Side-chain preferences of a minibinder against a Thermoleophilia monooxygenase

A loop proline, the first of an adjacent pair, stood out at this site on the antibiotic biosynthesis monooxygenase from Thermoleophilia: the starting 79-residue minibinder gathered several side chains around it. All structures and binding outcomes here were computed, not measured.

Target sequence: MAETVVVAVFNTKEGKEEALAEGLRNATEQTHKEEGCLLYALHRDVQEPTRFALIERWRSREDLDAHLQQPYITALGEIAGEILADPPQVHIMEPAPAGDAAKGALSGS

Starting binder: YSEEEIKRFREENAEEVKRRFYKKMKKKNPEMMEGLAKREGIEDEEDRIEVAGERMIDTFIGFKTMRKVVEDLIEERNQ

In silico complex, binder last:
């Protein structure tokens, strides 16, 4: 069906930055193996070291839901209370294209 | 239960699912739930329940708990 985009922002507890970085790096490596994953890109805030972001593209909403059930994702969820100051801010979105198609799209397939 | 059954039940029973989801999350991760309330500036219990359901169910932290809530409710109503 329609492509699903996710923007997720994470805020760690003070001093837990590297723990989250490690957990998200491992999740990223596994997630890139999922057929439904078109993009899963980890970012760190340049001014706030406790803030991270994922920018994701999924082939379908169903593929995103399957991703949320993967054991490496649920395992990360089980330890998140020790690492995160609050729940991730997650926005499930669809593309809203404008301007030059190449510059207005997230990275290509 | 199939993904379709979970989604349908969740949609048809949204208020109860959100209430039970919030209760489970508060027991499991009380500091995180208070963090959400503080970030969003909410004090009212009903608003906390609604926001948690809207913001957390379809995330890596909430999805498993949501499924458990739905499965439990289905089992309760089959008795």
């Amino acid at each position: 069906m329609a492509e699903t985009v996710v923007v997720a922002v994470f805020n760690t507890k003070e001093g837990k930055e590297e723990a989250l970085a490690e957990g998200l790096r491992n999740a990223t490596e596994q997630t890139h193996k999922e057929e439904g994953c078109l993009l899963y890109a980890l970012h760190r805030d340049v001014q706030e070291p406790t803030r991270f972001a994922l920018i994701e593209r999924w082939r379908s909403r169903e593929d995103l839901d399957a991703h949320l059930q993967q054991p490496y994702i649920t395992a990360l969820g089980e330890i998140a209370g020790e690492i995160l100051a609050d729940p991730p801010q997650v926005h499930i979105m669809e593309p809203a294209p404008a301007g030059d198609a190449a510059k207005g799209a997230l990275s290509g397939s | 239960y199939s993904e379709e059954e979970i989604k349908r039940f969740r949609e048809e029973n949204a208020e109860e699912v959100k209430r039970r989801f919030y209760k489970k999350m508060k027991k499991k991760n009380p500091e995180m739930m208070e963090g959400l309330a503080k970030r969003e500036g909410i004090e009212d219990e009903e608003d906390r329940i609604e926001v948690a359901g809207e913001r957390m169910i379809d995330t890596f932290i909430g999805f498993k708990t949501m499924r458990k809530v739905v499965e439990d409710l289905i089992e309760e109503r089959n008795q």

That proline was target Pro87. Each mutant was built from, and compared with, the best binder so far, called the working design. Changes always refer to the binder, and the residues they contacted belong to the target.

1. Arg39Ile+Arg67Met replaced two helical arginines. Arg39 had salt-bridged Asp86, touched Gln89 and hydrogen-bonded to the Pro87 backbone, while Arg67 lay against Gln69. Predicted binding was much weaker. Ile39 merely touched Asp86, Met67 grazed Gln69, and binder Glu3 lost its hydrogen bond to Gln69. Losing these polar interactions was the likely cost.

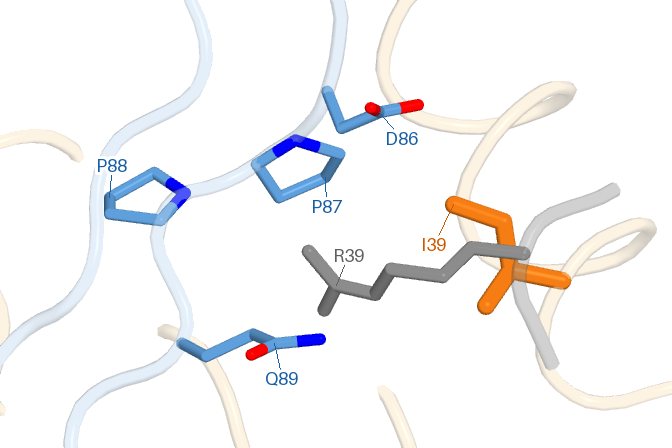
Arg39Ile beside target Asp86, Pro87 and Gln89, with the old side chain gray, the new one orange and target residues blue. Each close-up shows one of several predicted models, with close polar atoms joined by dashes; the text goes by what most predictions agree on, which may be fewer bonds.

2. Ile61Val+Phe63Tyr altered a loop residue touching Ala80 and Pro88 and a fourth-helix ring against Asp65, Leu68 and Gln69. The pair was predicted to boost binding and became the working design. Val61 kept Pro88, Tyr63 kept Leu68 and Gln69, and binder Lys64 reached Thr74, perhaps reflecting a better-seated helix.

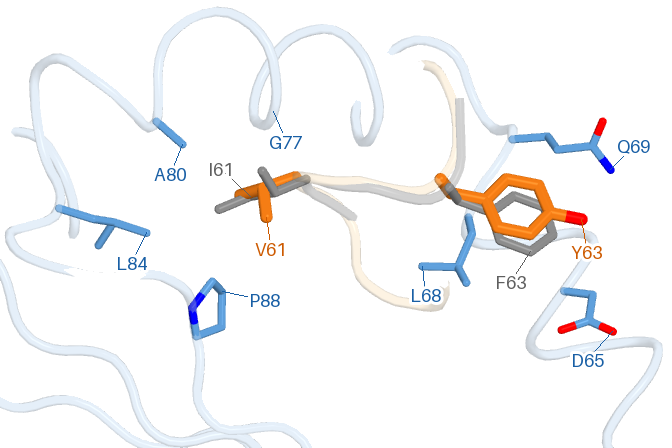
Ile61Val+Phe63Tyr near target Leu68, Gln69, Ala80 and Pro88.

3. Leu36Arg+Phe60Ile+Lys64Met changed a second-helix leucine on Pro87, a loop ring among Phe10, Leu76, Gly77, Ala80 and Pro88, and a lysine touching Thr74 and salt-bridging Glu78. This mutant came out far behind in the prediction and could not be placed reliably. Putting charge against the proline while removing a salt bridge may have contributed.

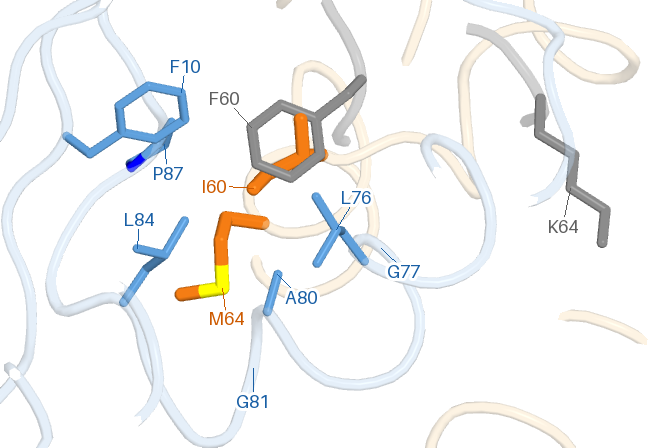
Phe60Ile+Lys64Met with target Phe10, Leu76 and Ala80.

4. Glu31Ala+Leu36Met+Val61Lys removed the second-helix acid paired with Lys13 and replaced the residues on Pro87 and Pro88. The combination was computed to be strongly unfavorable. No dependable binding geometry emerged, though lysine plausibly suited the nonpolar surface at Pro88 poorly.

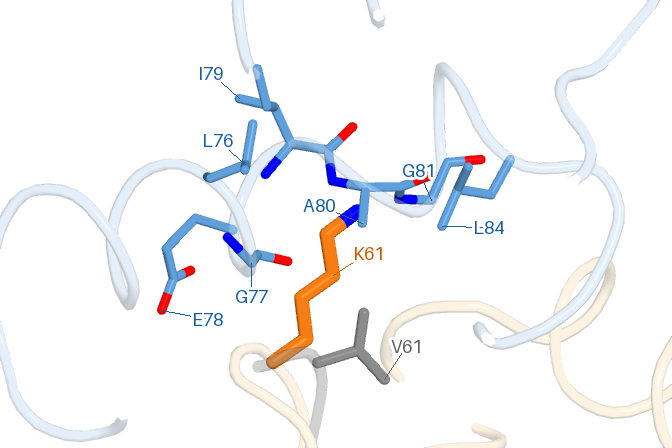
Val61Lys laid onto the earlier design's pose, near target Gly77, Ala80 and Leu84.

5. Glu31Leu+Leu36Val+Phe60Val replaced the partner of Lys13 and shortened the side chains on Pro87 and in the Phe10 pocket. Predicted binding was far weaker, with the binder's placement uncertain. A lost charge pair and reduced nonpolar coverage were both possible causes.

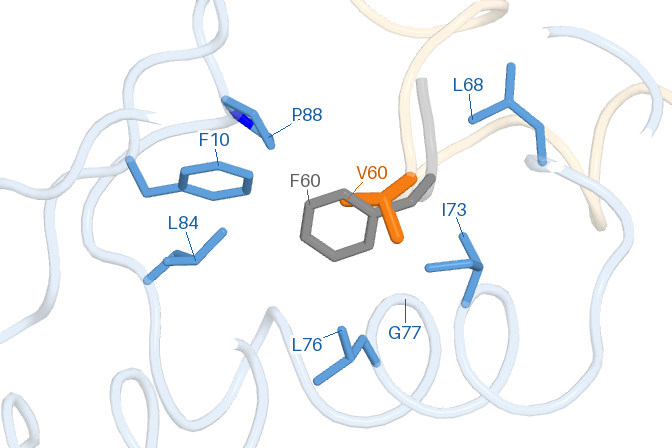
Phe60Val amid target Phe10, Ile73, Leu76 and Pro88.

6. Asp58Tyr+Tyr63Glu exchanged a loop aspartate, salt-bridged to Arg61 but close to the like-charged Asp65, and the ring on Leu68 and Gln69. Predicted binding was essentially unchanged, so neither change was kept. Tyr58 reached Ile92, whereas Glu63 only skimmed its neighbors, so a gain may have offset a loss.

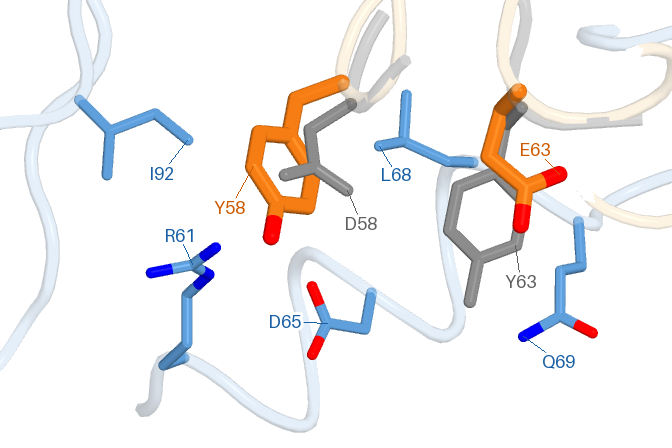
Asp58Tyr+Tyr63Glu facing target Arg61, Leu68, Gln69 and Ile92.

7. Glu3Arg+Leu36Ala reversed the charge of a first-helix residue hydrogen-bonded to Gln69 and trimmed the leucine on Pro87. Together they were predicted to diminish binding sharply. Arg3 formed salt bridges with Glu62 and Asp65 but approached Arg61, and Ala36 still touched Pro87. Repulsion or thinner coverage of the proline may have outweighed the new bridges.

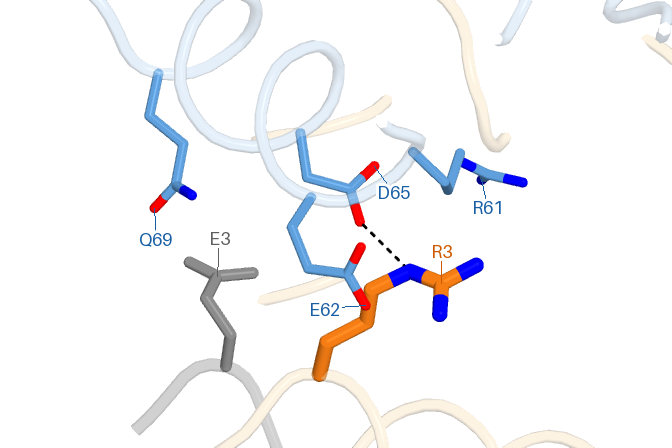
Glu3Arg near target Arg61, Glu62, Asp65 and Gln69.

8. Val61Trp+Arg67Leu enlarged the residue on Pro88 and made a partner of Gln69 nonpolar. The prediction put this mutant far behind. Trp61 met Gly77, Ala80 and Pro87, and Leu67 stayed on Gln69, but binder Glu31 lost its Lys13 bridge, and binder Met32 and Arg39 lost some packing. The bulky indole may have displaced the second helix.

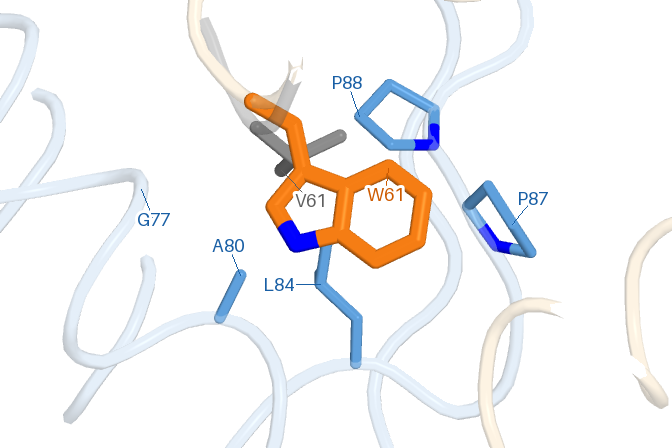
Val61Trp beside target Gly77, Ala80, Pro87 and Pro88.

9. Leu36Ile+Asp58Glu+Val61Ile made conservative swaps in the residues contacting Pro87, Arg61 and Pro88, respectively. They were computed to be highly unfavorable and gave no trustworthy complex, leaving no contacts to explain why. The starting binder had accommodated Ile61, which cast more suspicion on the other changes.

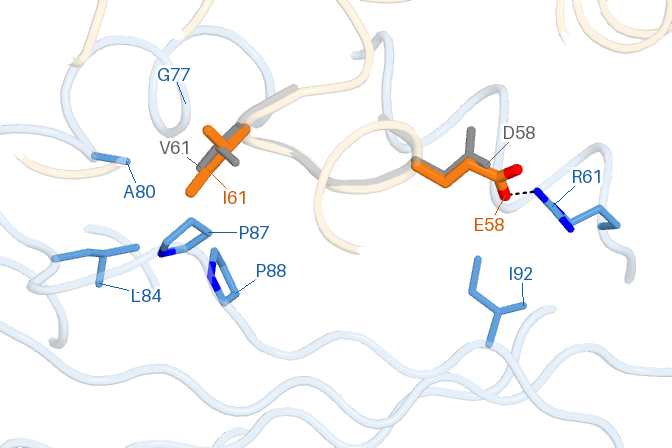
Asp58Glu+Val61Ile with target Arg61, Ala80, Pro88 and Ile92.

10. Arg39Val+Asp58Val removed the side chains salt-bridged to Asp86 and Arg61. Predicted binding was much weaker. Val39 still touched Asp86 and Val58 found Ile92, but neither could form polar bonds. Since mutant 6 had tolerated losing Asp58, the missing arginine seemed the likelier cause.

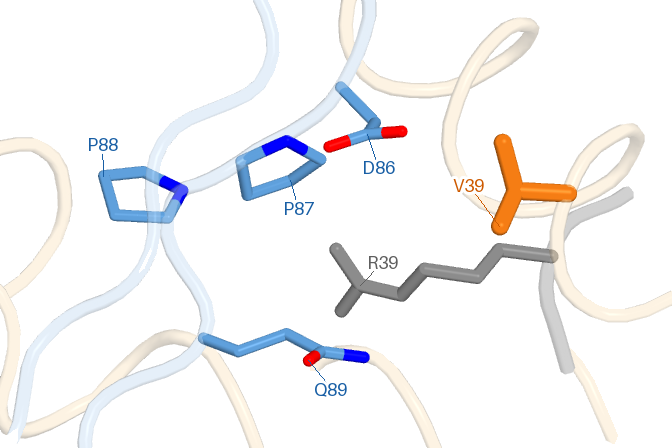
Arg39Val against target Asp86, Pro87 and Gln89.

11. Asp58Ala+Arg67Gln neutralized the partners of Arg61 and Gln69. The mutant came out about level in the prediction and was not retained. Ala58 brushed Leu68, Val90 and Ile92, and Gln67 scarcely reached Gln69. The aspartate's bridge may have been worth little with target Asp65 so close.

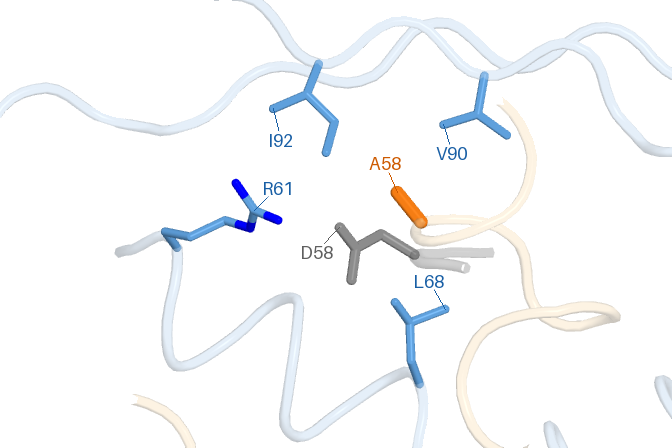
Asp58Ala near target Arg61, Leu68, Val90 and Ile92.

12. Arg39Gly+Phe60Tyr+Tyr63Trp removed the side chain gripping Asp86 and Pro87, added a hydroxyl in the Phe10 pocket and enlarged the ring on Leu68 and Gln69. These changes were predicted to diminish binding greatly, and the arrangement of the complex was unresolved. Lost arginine bonds, a glycine-weakened helix or crowding could each have mattered.

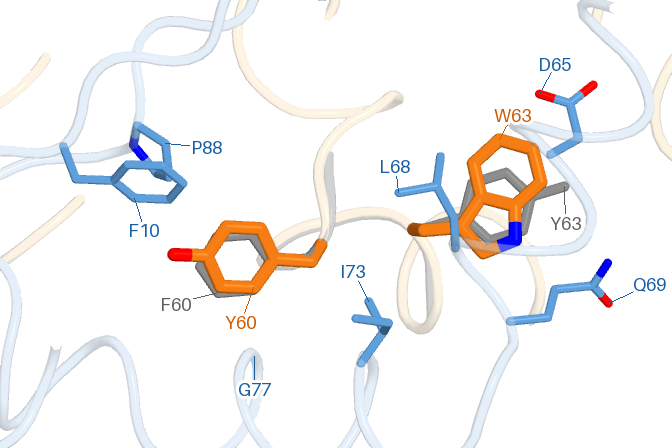
Phe60Tyr+Tyr63Trp among target Phe10, Leu68, Gln69 and Ile73.

13. Asp58Tyr+Phe60Ile replaced the acid near Arg61 and Asp65 and the ring against Phe10 and Leu76. Predicted binding was stronger, and both changes entered the working design. Tyr58 hydrogen-bonded to Arg61 and rested against it and Ile92, Ile60 met Ile73 and Leu76, and binder Thr59 gained Pro88. The loop probably fitted better while shedding charge repulsion. Isoleucine at 60 thus seemed unlikely to explain mutant 3 by itself.

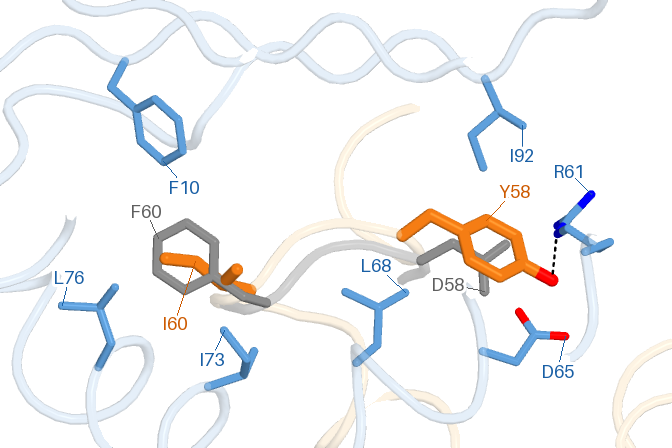
Asp58Tyr+Phe60Ile with target Arg61, Ile73, Leu76 and Ile92.

14. Leu36Gln+Arg39Gln+Tyr63Asn put amides in place of the leucine on Pro87, the arginine bridging Asp86 and the ring on Leu68 and Gln69. The result was computed to be very unfavorable, without a credible bound orientation. Neutral amides presumably replaced neither the nonpolar packing nor the charge pair.

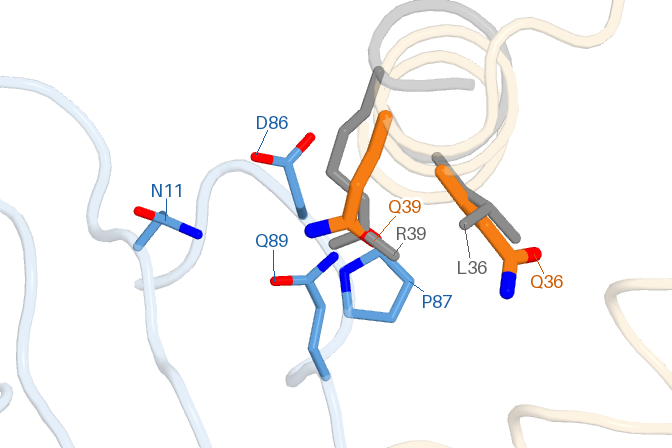
Leu36Gln+Arg39Gln beside target Asp86, Pro87 and Gln89.

15. Lys23Glu+Glu31Asp reversed a first-helix charge that had no persistent target contact and shortened the acid paired with Lys13. Predicted binding held steady, and the working design stayed as it was. Glu23 found no partner and Asp31 preserved the bridge, suggesting that either acid could serve there.

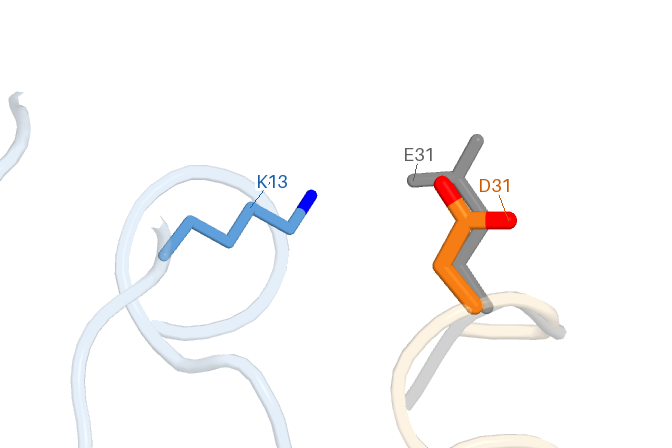
Glu31Asp opposite target Lys13.

16. Asn29Phe+Glu31Asp+Arg48Lys changed a loop residue that grazed Gly81, the partner of Lys13, and a third-helix residue lacking stable target contact. This mutant came out ahead in the prediction and became the working design. Phe29 lay across Glu78, Gly81 and Glu82, Asp31 kept the bridge, and Lys48 remained unengaged. Binder Ile60 gained Phe10 and binder Val61 gained Gly77 and Ala80, although binder Met32 lost Ala80 and Leu84. Glycine leaves room for a ring on a helix surface, making Phe29 a plausible contributor, but it was never tested alone.

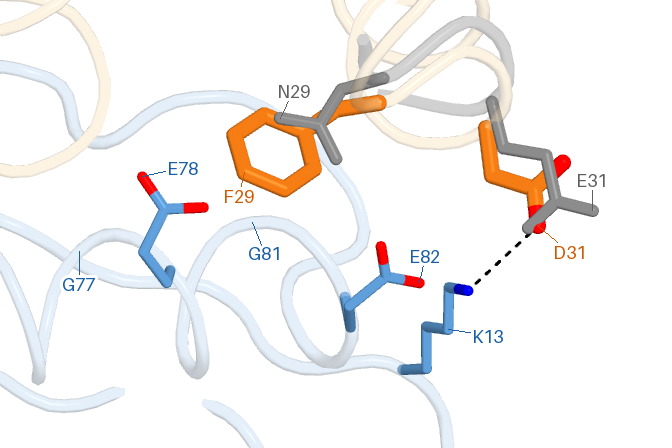
Asn29Phe+Glu31Asp near target Lys13, Glu78, Gly81 and Glu82.

The best design was mutant 16, carrying Asn29Phe+Glu31Asp+Arg48Lys+Asp58Tyr+Phe60Ile+Ile61Val+Phe63Tyr. Its predicted binding was far stronger than the starting binder's, and its interface was modelled with confidence.

Final binder: YSEEEIKRFREENAEEVKRRFYKKMKKKFPDMMEGLAKREGIEDEEDKIEVAGERMIYTIVGYKTMRKVVEDLIEERNQ

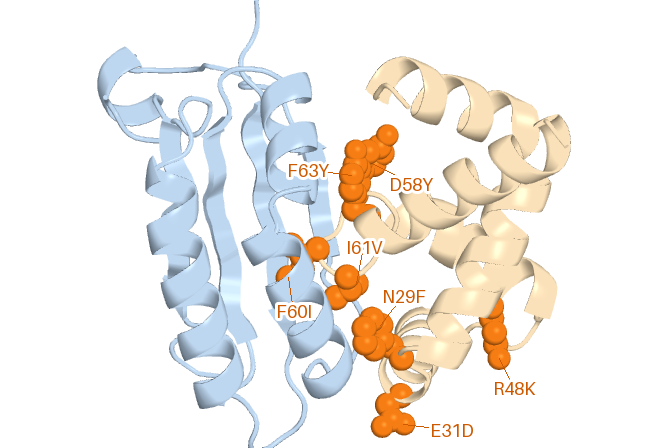
The final complex, with the target pale blue, the binder pale orange and side chains differing from the start as orange spheres.

Overall, the predictions favored keeping binder Leu36 on target Pro87 and binder Arg39 bonded to target Asp86 and the neighboring backbone. Every mutant altering either fell far behind, although always alongside other changes. They also favored an acid at binder position 31 for Lys13, moderately sized nonpolar residues at 60 and 61 for the surface around Phe10, Leu76 and Pro88, and aromatic rings at 29, 58 and 63 over Gly81, Ile92 and Leu68, respectively. Positions 58, 63 and 67 tolerated some variety. The combinations to avoid, by these predictions, were those that disturbed the grip on the proline loop, removed the acid at 31, or put lysine or tryptophan at 61.